A nanobody against a CopG family transcriptional regulator from Bacillales

The starting design was a 117-residue nanobody (VHH), modelled against the exposed strands of a CopG family transcriptional regulator from Bacillales. Nothing here was measured: the structures and the effects on binding were all computed.

Target sequence, possibly one domain of the protein: MKRITFATPEELIQHCQSEEVSLVVEYRDEVNKQRQVILTGEQLEEAQSYLNFSKSEAYYRKDGLFYEVIAGWK

Starting nanobody: QVQLVESGGGLVQAGGSLRLSCAASGITISDSIMAWYRQDPGKQRALVARIFSPDETEYDDSVKGRFTISRDNAKNTVHLQMNSLKPEDTAVYYCNAIDFERQEGYWGQGTQVTVSS

Folding the sequences together gives this model.
């Protein structure tokens, strides 16, 4: 799996929209429950809200490869 | 009609081994992120192992070197080989799939693993 780092949430959102990929975010919510959300298109505008949760991980698939997203602003 | 069916759980003595299987239908696991999670009574599900295409894997630190996740793309099945089992490995184990084609996540119904001392 490749790792890709974004310095801001806006860079992440623009990257995923331009590449036309869905972003998967796995996180623990405010009651410590494991959650998964899949963001595509305009839903990607919400990515920061999910990535702000603790123990969050995000990734997407492009051309048969998986990319782990590193939130550089955290 | 996506379905994940776990099997292979049971009662085993400490130091023993179990092999869990997750048979998937309605999705192609080679295009999915497949994982095993565990759930303890009164607690939330926690990641145990994850496999990405083609065969990149990720493990919780507590199971590294003891558990191995693998997939059989021809049979559309994911496995968890659980070696050197400990009483603290006792939990319900769930198969999880993230399907990028449908943009949805799926869960199995779980299989109980009980490790006696």
């Amino acid at each position: 799996m490749k790792r890709i780092t974004f310095a801001t949430p806006e860079e992440l959102i623009q990257h995923c929209q331009s590449e036309e990929v869905s972003l998967v975010v796995e996180y623990r919510d405010e009651v410590n429950k494991q959650r998964q959300v899949i963001l595509t298109g305009e839903q990607l505008e919400e990515a920061q809200s999910y990535l702000n949760f603790s123990k969050s991980e995000a990734y997407y698939r492009k051309d048969g490869l998986f990319y782990e997203v590193i939130a550089g602003w955290k | 009609q996506v379905q994940l069916v776990e099997s292979g759980g049971g009662l085993v003595q400490a130091g023993g081994s179990l092999r869990l299987s997750c048979a998937a239908s309605g999705i192609t696991i080679s295009d999915s992120i497949m994982a095993w999670y565990r759930q303890d009574p009164g607690k939330q599900r926690a990641l145990v192992a994850r496999i990405f295409s083609p065969d990149e894997t990720e493990y919780d630190d507590s199971v590294k070197g003891r558990f191995t996740i693998s997939r059989d793309n021809a049979k559309n099945t994911v496995h968890l080989q659980m070696n050197s089992l400990k009483p603290e490995d006792t939990a319900v184990y769930y198969c999880n799939a993230i399907d990028f084609e449908r943009q949805e996540g799926y869960w199995g119904q779980g299989t109980q693993v009980t490790v006696s001392s």

Numbering runs sequentially along each chain and follows no antibody scheme. The binder's I33, F52, S53 and F100 gathered around the target's F66, with F100 also reaching V24, Y60 and R61. Salt bridges joined binder D31 to target R61, and binder R50 to target E26 and E57. From CDR3, I98 lay against the target's V24 and Q36, while N96 and Q103 hydrogen-bonded to its Q36 and S22, respectively. All mutations were in the binder, and each mutant was built on and compared with the running best, initially this design.

1. E58M changed a CDR2 glutamate that sat close to the like charge of target E57. The mutation was computed to be favorable and was kept. The methionine packed against target Q34, and the pose shifted: binder I33 left target Y59 and F66 for V24, while framework residues Y37 and L47 picked up target Q36 and Q34. Relief of charge repulsion probably helped, though it cannot be separated from the new packing.

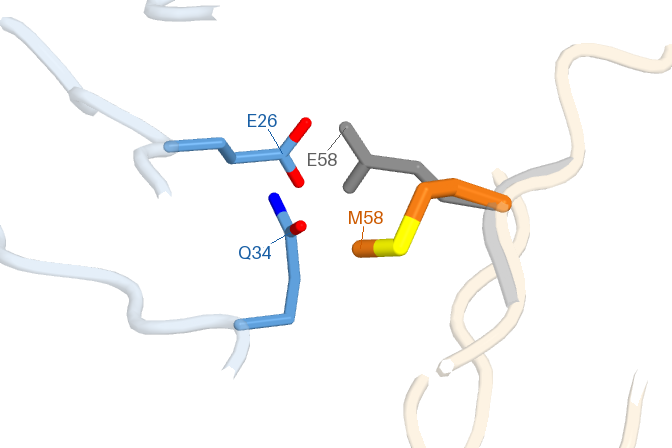
E58M near target E26 and Q34, with the old binder laid onto the new pose, the old side chain in gray, the new one in orange and target residues in blue. The close-ups each come from a single predicted structure, whose polar contacts are dashed; only those that persist from model to model count as bonds in the text.

2. I33G removed the CDR1 side chain that now rested on target V24. This mutant came out far behind in the prediction, and no reliable binding pose emerged. Glycine probably left a gap in the hydrophobic contact and may also have loosened the loop.

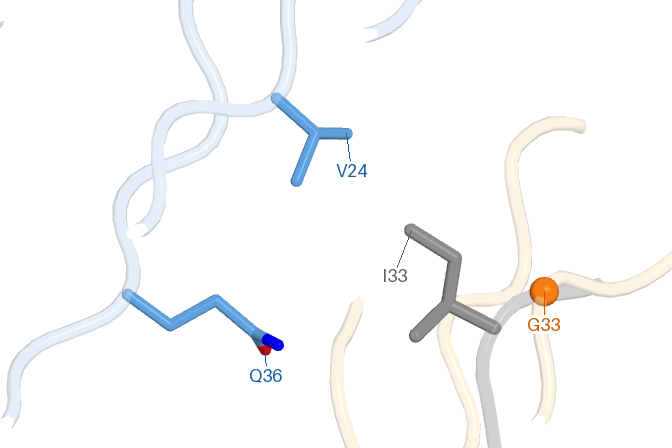
I33G, shown with target V24 and Q36.

3. N96Y replaced a CDR3 asparagine that by now only grazed target Q36. The mutant came out ahead in the prediction and became the running best. The tyrosine lightly touched both Q36 and I38 of the target. Its greater reach may have helped, but such slight contacts explain little.

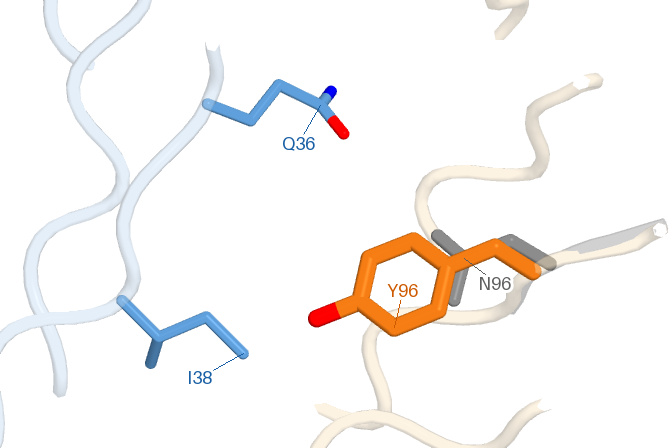
N96Y beside target Q36 and I38.

4. F52L+F100W altered two phenylalanines: F52 in CDR2, which touched target M1, Y59 and F66, and F100 in CDR3, which touched target V24, Y60, R61 and F66. The pair was computed to be strongly unfavorable. L52 lost M1, W100 traded Y60 for S22, and binder D31 no longer packed against target R61. The larger indole may have fitted poorly, but either mutation could have been responsible.

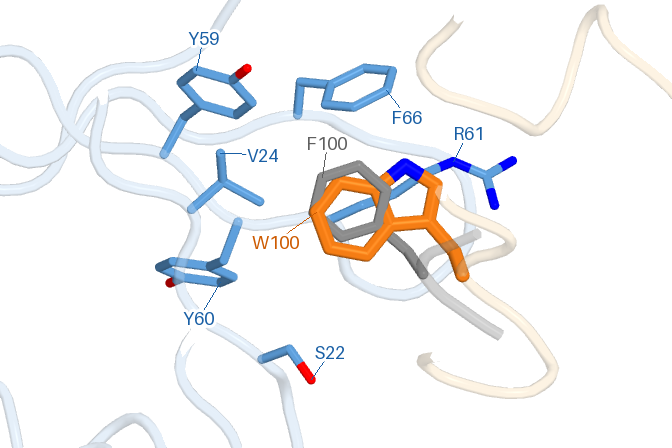
F100W among target S22, V24, Y59, Y60, R61 and F66.

5. F52V+S53G shrank neighboring CDR2 residues, the first lying against target M1, Y59 and F66 and the second against F66. Together they were computed to be favorable, and both were carried forward. Valine retained all three partners, whereas glycine only brushed F66, and binder E56 lost its packing on target M1. A more compact loop may have settled better against the aromatic patch, although this mutant alone could not divide the credit.

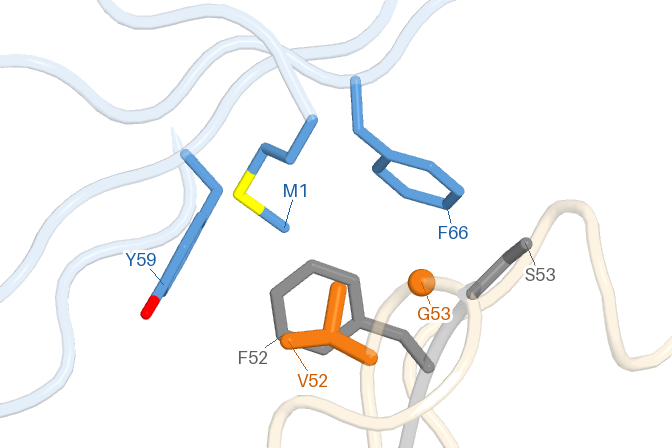
F52V and S53G with target M1, Y59 and F66.

6. I33K+G53I changed the isoleucine on target V24 and the glycine at the edge of target F66. The prediction put this mutant far behind, with no dependable pose. A charge at a hydrophobic contact and a branched side chain in a possibly tight turn were both plausible causes.

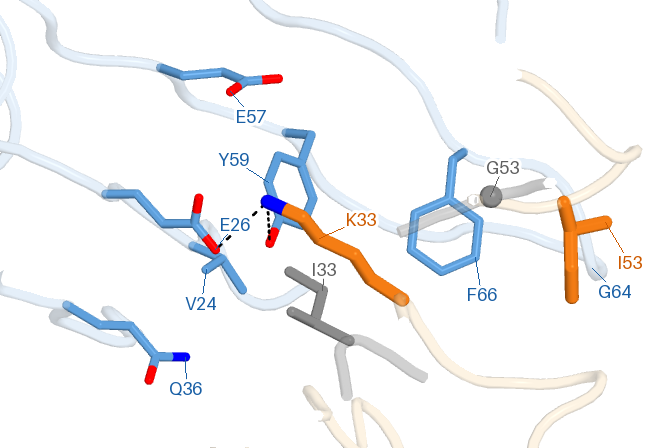
I33K and G53I, drawn with target V24, E26, Q36, E57, Y59, G64 and F66.

7. A35L enlarged a residue at the end of CDR1 that had made only glancing contact with target Q36. It was computed to be highly unfavorable. The leucine just reached target E26, and binder L47 lost its packing on Q36, although binder Q103 gained hydrogen bonds to target S22 and T40. The added bulk may have crowded a polar region without making useful contacts of its own.

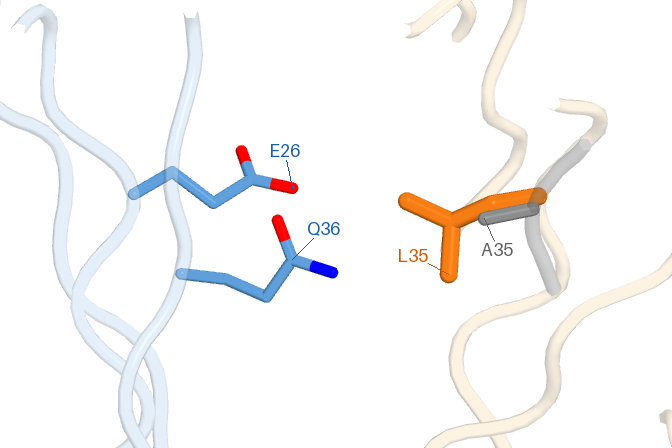
A35L near target E26 and Q36.

8. G53M put a long side chain on the CDR2 glycine that skimmed target F66. The mutant came out behind in the prediction. Methionine did pack against F66, but binder V52 lost target Y59, which suggested that filling this position cost its neighbor a better fit.

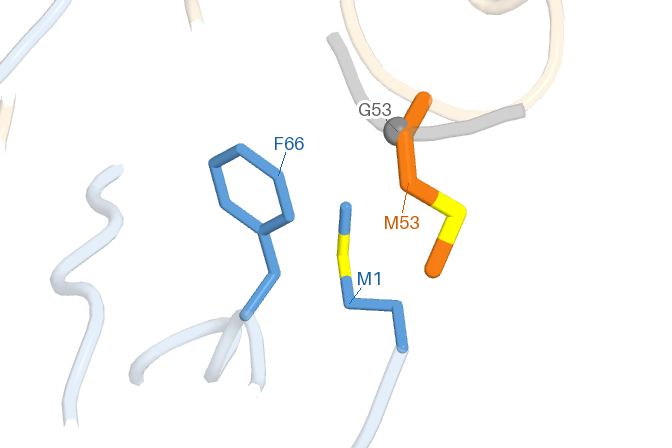
G53M with target M1 and F66.

9. Q103A trimmed a CDR3 glutamine lying against target S22 and T40. This mutation was computed to be favorable and joined the running best. Alanine kept the T40 contact, and binder F100 added target Y59 to its partners, while binder L47 lost target Q36. Removing a flexible polar side chain may have let CDR3 seat more closely.

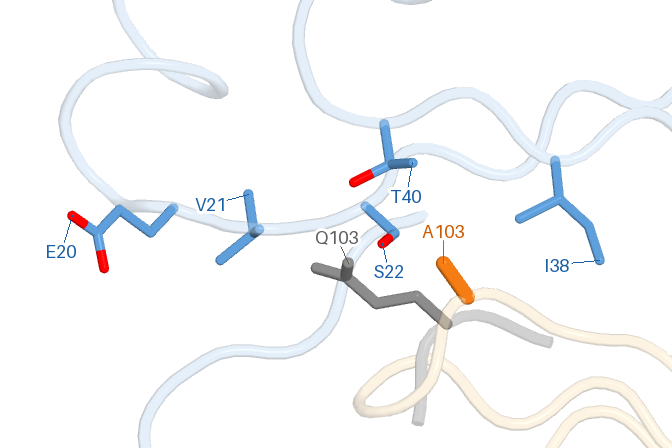
Q103A alongside target E20, V21, S22, I38 and T40.

10. S32Y+R50H changed a CDR1 serine that was marginally in contact with target F66, and the CDR2 arginine that formed salt bridges with target E26 and E57 and a hydrogen bond to target Y59. In the prediction, the mutant came out far behind. Histidine hydrogen-bonded to E26 and packed against it and Y59, without either salt bridge, while Y32 still only grazed F66. Either ring might have been awkward to accommodate, and their effects were not separated.

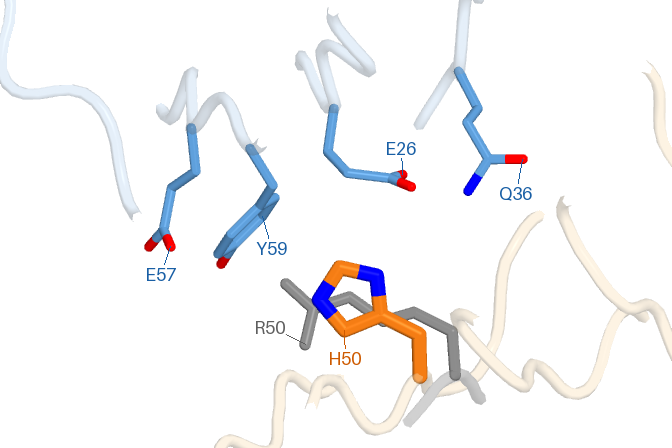
R50H with target E26, Q36, E57 and Y59.

11. F100A+A103L made one CDR3 residue smaller and another larger. F100 had touched target V24, Y59, Y60, R61 and F66, and A103 had touched target T40. The combination was computed to be severely unfavorable, and the binder could not be placed with confidence. Loss of the widely connected phenyl ring was the likelier cause, but leucine may have contributed.

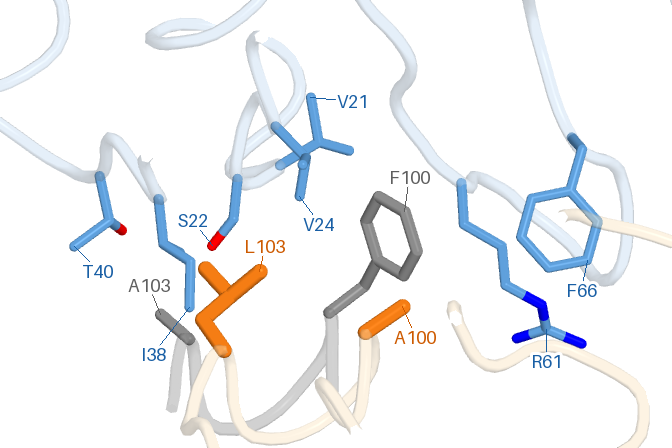
F100A and A103L laid onto the earlier design's pose, with target V21, S22, V24, I38, T40, R61 and F66.

12. S32Y+V52T replaced the serine at the fringe of target F66 and the valine against target M1, Y59 and F66. This mutant came out far behind in the prediction and lacked a convincing pose. Threonine resembles valine in shape but would have brought a hydroxyl into a largely nonpolar contact. S32Y was also present in mutant 10, however, so the tyrosine was equally suspect.

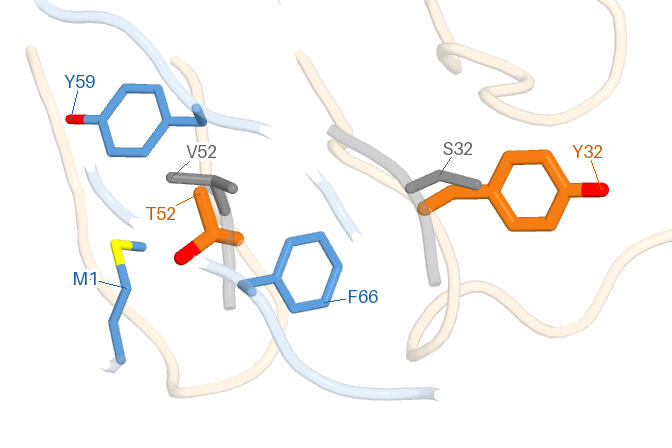
V52T and S32Y near target M1, Y59 and F66.

13. I98P substituted a CDR3 isoleucine spanning target V24, Q36 and I38. The computed effect was strongly unfavorable, leaving no trustworthy pose. Proline probably both shortened the hydrophobic reach and distorted the backbone leading into F100.

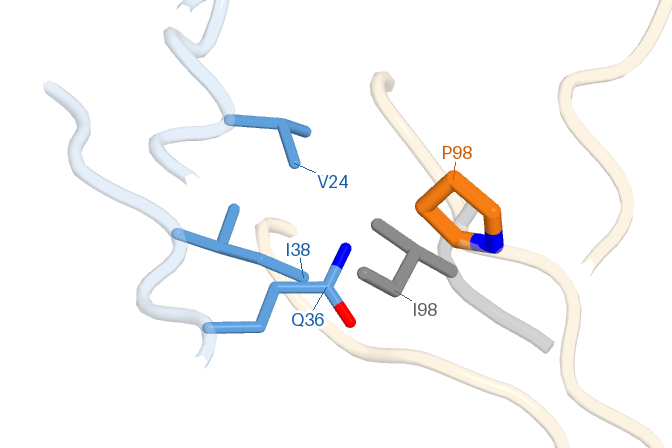
I98P with target V24, Q36 and I38.

14. V52F restored the original phenylalanine where valine had been touching target M1, Y59 and F66. The reversion came out behind in the prediction. The ring reached the same three residues, but binder R50 lost its hydrogen bond to target Y59 and binder F100 lost its packing there. Valine was thus preferred on its own in this background, perhaps because it left its neighbors room to reach Y59.

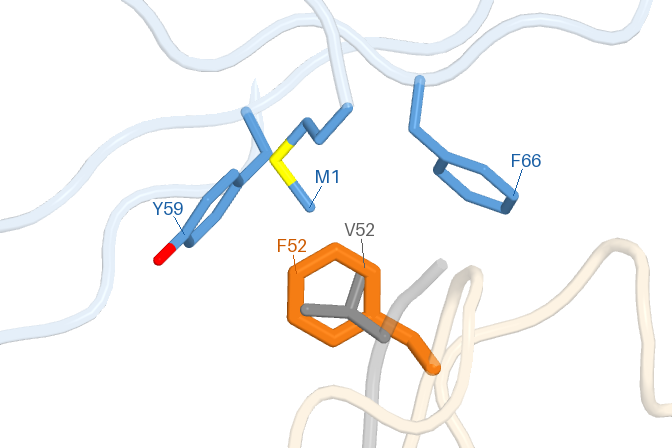
V52F against target M1, Y59 and F66.

15. R50S cut back the arginine that engaged target E26, E57 and Y59. The prediction was essentially unchanged, and the running best kept its arginine. Serine made a hydrogen bond to E26, binder L47 gained packing on target R35 and Q36, and binder E56 came near the like charge of target E68. The salt bridges were evidently dispensable in the model, perhaps because the small polar residue and the added framework contacts compensated.

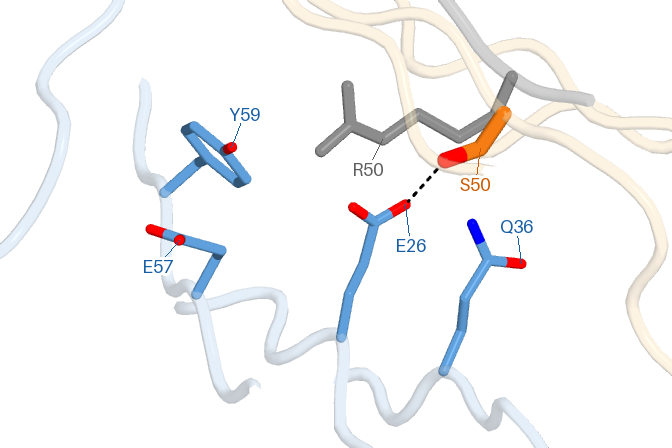
R50S, shown with target E26, Q36, E57 and Y59.

16. Y96F removed the hydroxyl from the CDR3 tyrosine that lightly touched target Q36 and I38. This was computed to be unfavorable. Phenylalanine still brushed Q36 but no longer reached I38. The hydroxyl therefore seemed to matter, possibly for its reach or polarity, though no hydrogen bond to the target accounted for it.

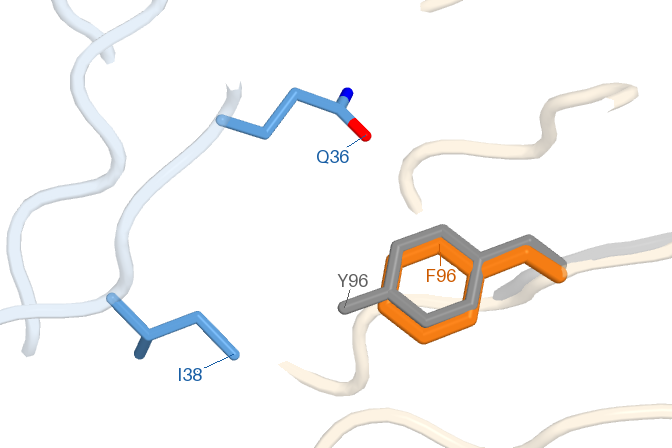
Y96F beside target Q36 and I38.

17. R50L+Y96L put leucine in place of both the arginine at target E26, E57 and Y59 and the tyrosine near target Q36 and I38. The double mutant came out far behind in the prediction, with its pose unresolved. Unlike arginine or serine, L50 could offer E26 no polar partner, and L96 lacked the hydroxyl that had seemed useful. Both may have contributed.

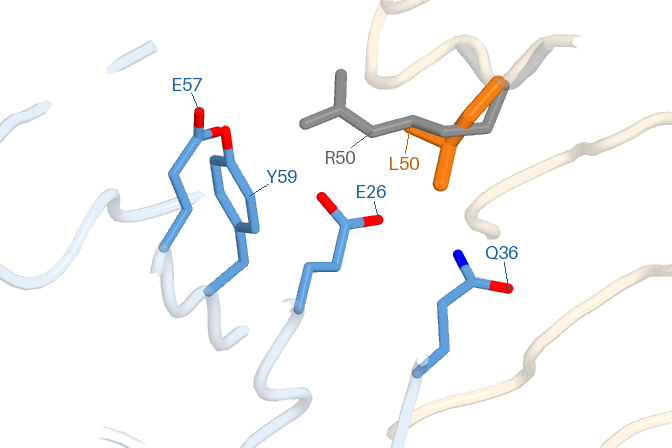
R50L laid onto the earlier design's pose, with target E26, Q36, E57 and Y59.

18. R50Y exchanged the arginine bridging target E26 and E57, and hydrogen-bonding to target Y59, for an aromatic residue. The mutation was computed to be very unfavorable. Tyrosine packed against E26 and Y59 and kept a hydrogen bond to Y59, but binder M58 lost target Q34, and target Q36 packed against binder Y96 instead of I98. Since serine had been tolerated, the missing charge was an unlikely sole cause. More probably, the rigid ring disturbed nearby packing while giving E26 no hydrogen bond.

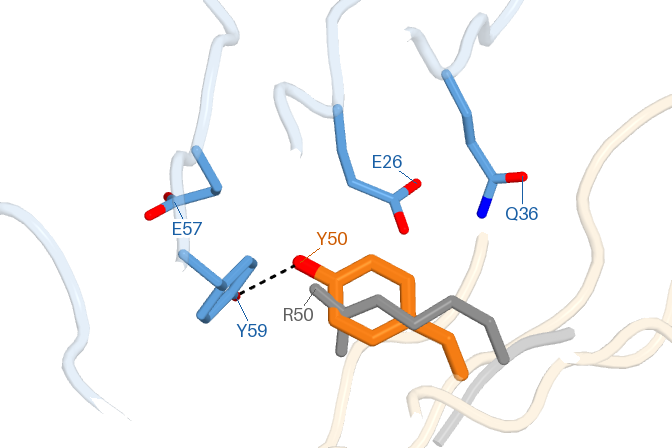
R50Y with target E26, Q36, E57 and Y59.

The best design overall was mutant 9, carrying F52V+S53G+E58M+N96Y+Q103A. It came out far ahead of the starting design in the prediction, and its interface was modelled with confidence.

Final nanobody: QVQLVESGGGLVQAGGSLRLSCAASGITISDSIMAWYRQDPGKQRALVARIVGPDETMYDDSVKGRFTISRDNAKNTVHLQMNSLKPEDTAVYYCYAIDFERAEGYWGQGTQVTVSS

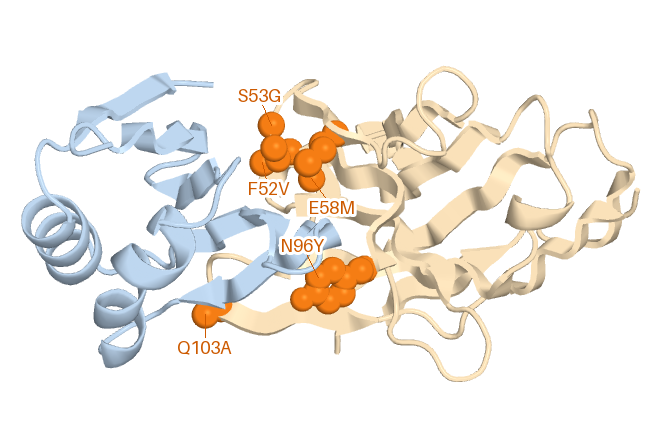
The whole final complex, with the target in pale blue, the binder in pale orange and the side chains that differ from the start as orange spheres.

The predictions favored a binder that covered the target's V24, Y59 and F66 with well-fitted hydrophobic side chains. Binder I33 and I98 carried the V24 contact, F100 spanned all three residues and reached Y60 and R61, and a compact valine at 52 covered M1, Y59 and F66. Small residues were preferred around them: glycine at 53 and alanine at 35 and 103. Position 96 did best with tyrosine, and position 58 preferred methionine, packed on target Q34, to an acid near target E57. Facing target E26, position 50 accepted arginine or serine, suggesting a need for a hydrogen-bond donor that fitted without crowding. The salt bridge from binder D31 to target R61 persisted but was never tested by mutation.

The predictions argued against glycine at 33, proline at 98, tyrosine at 50 and extra bulk at 35, 52 or 53. Replacing F100 and introducing tyrosine at 32 also looked risky, though those changes were only seen alongside other mutations.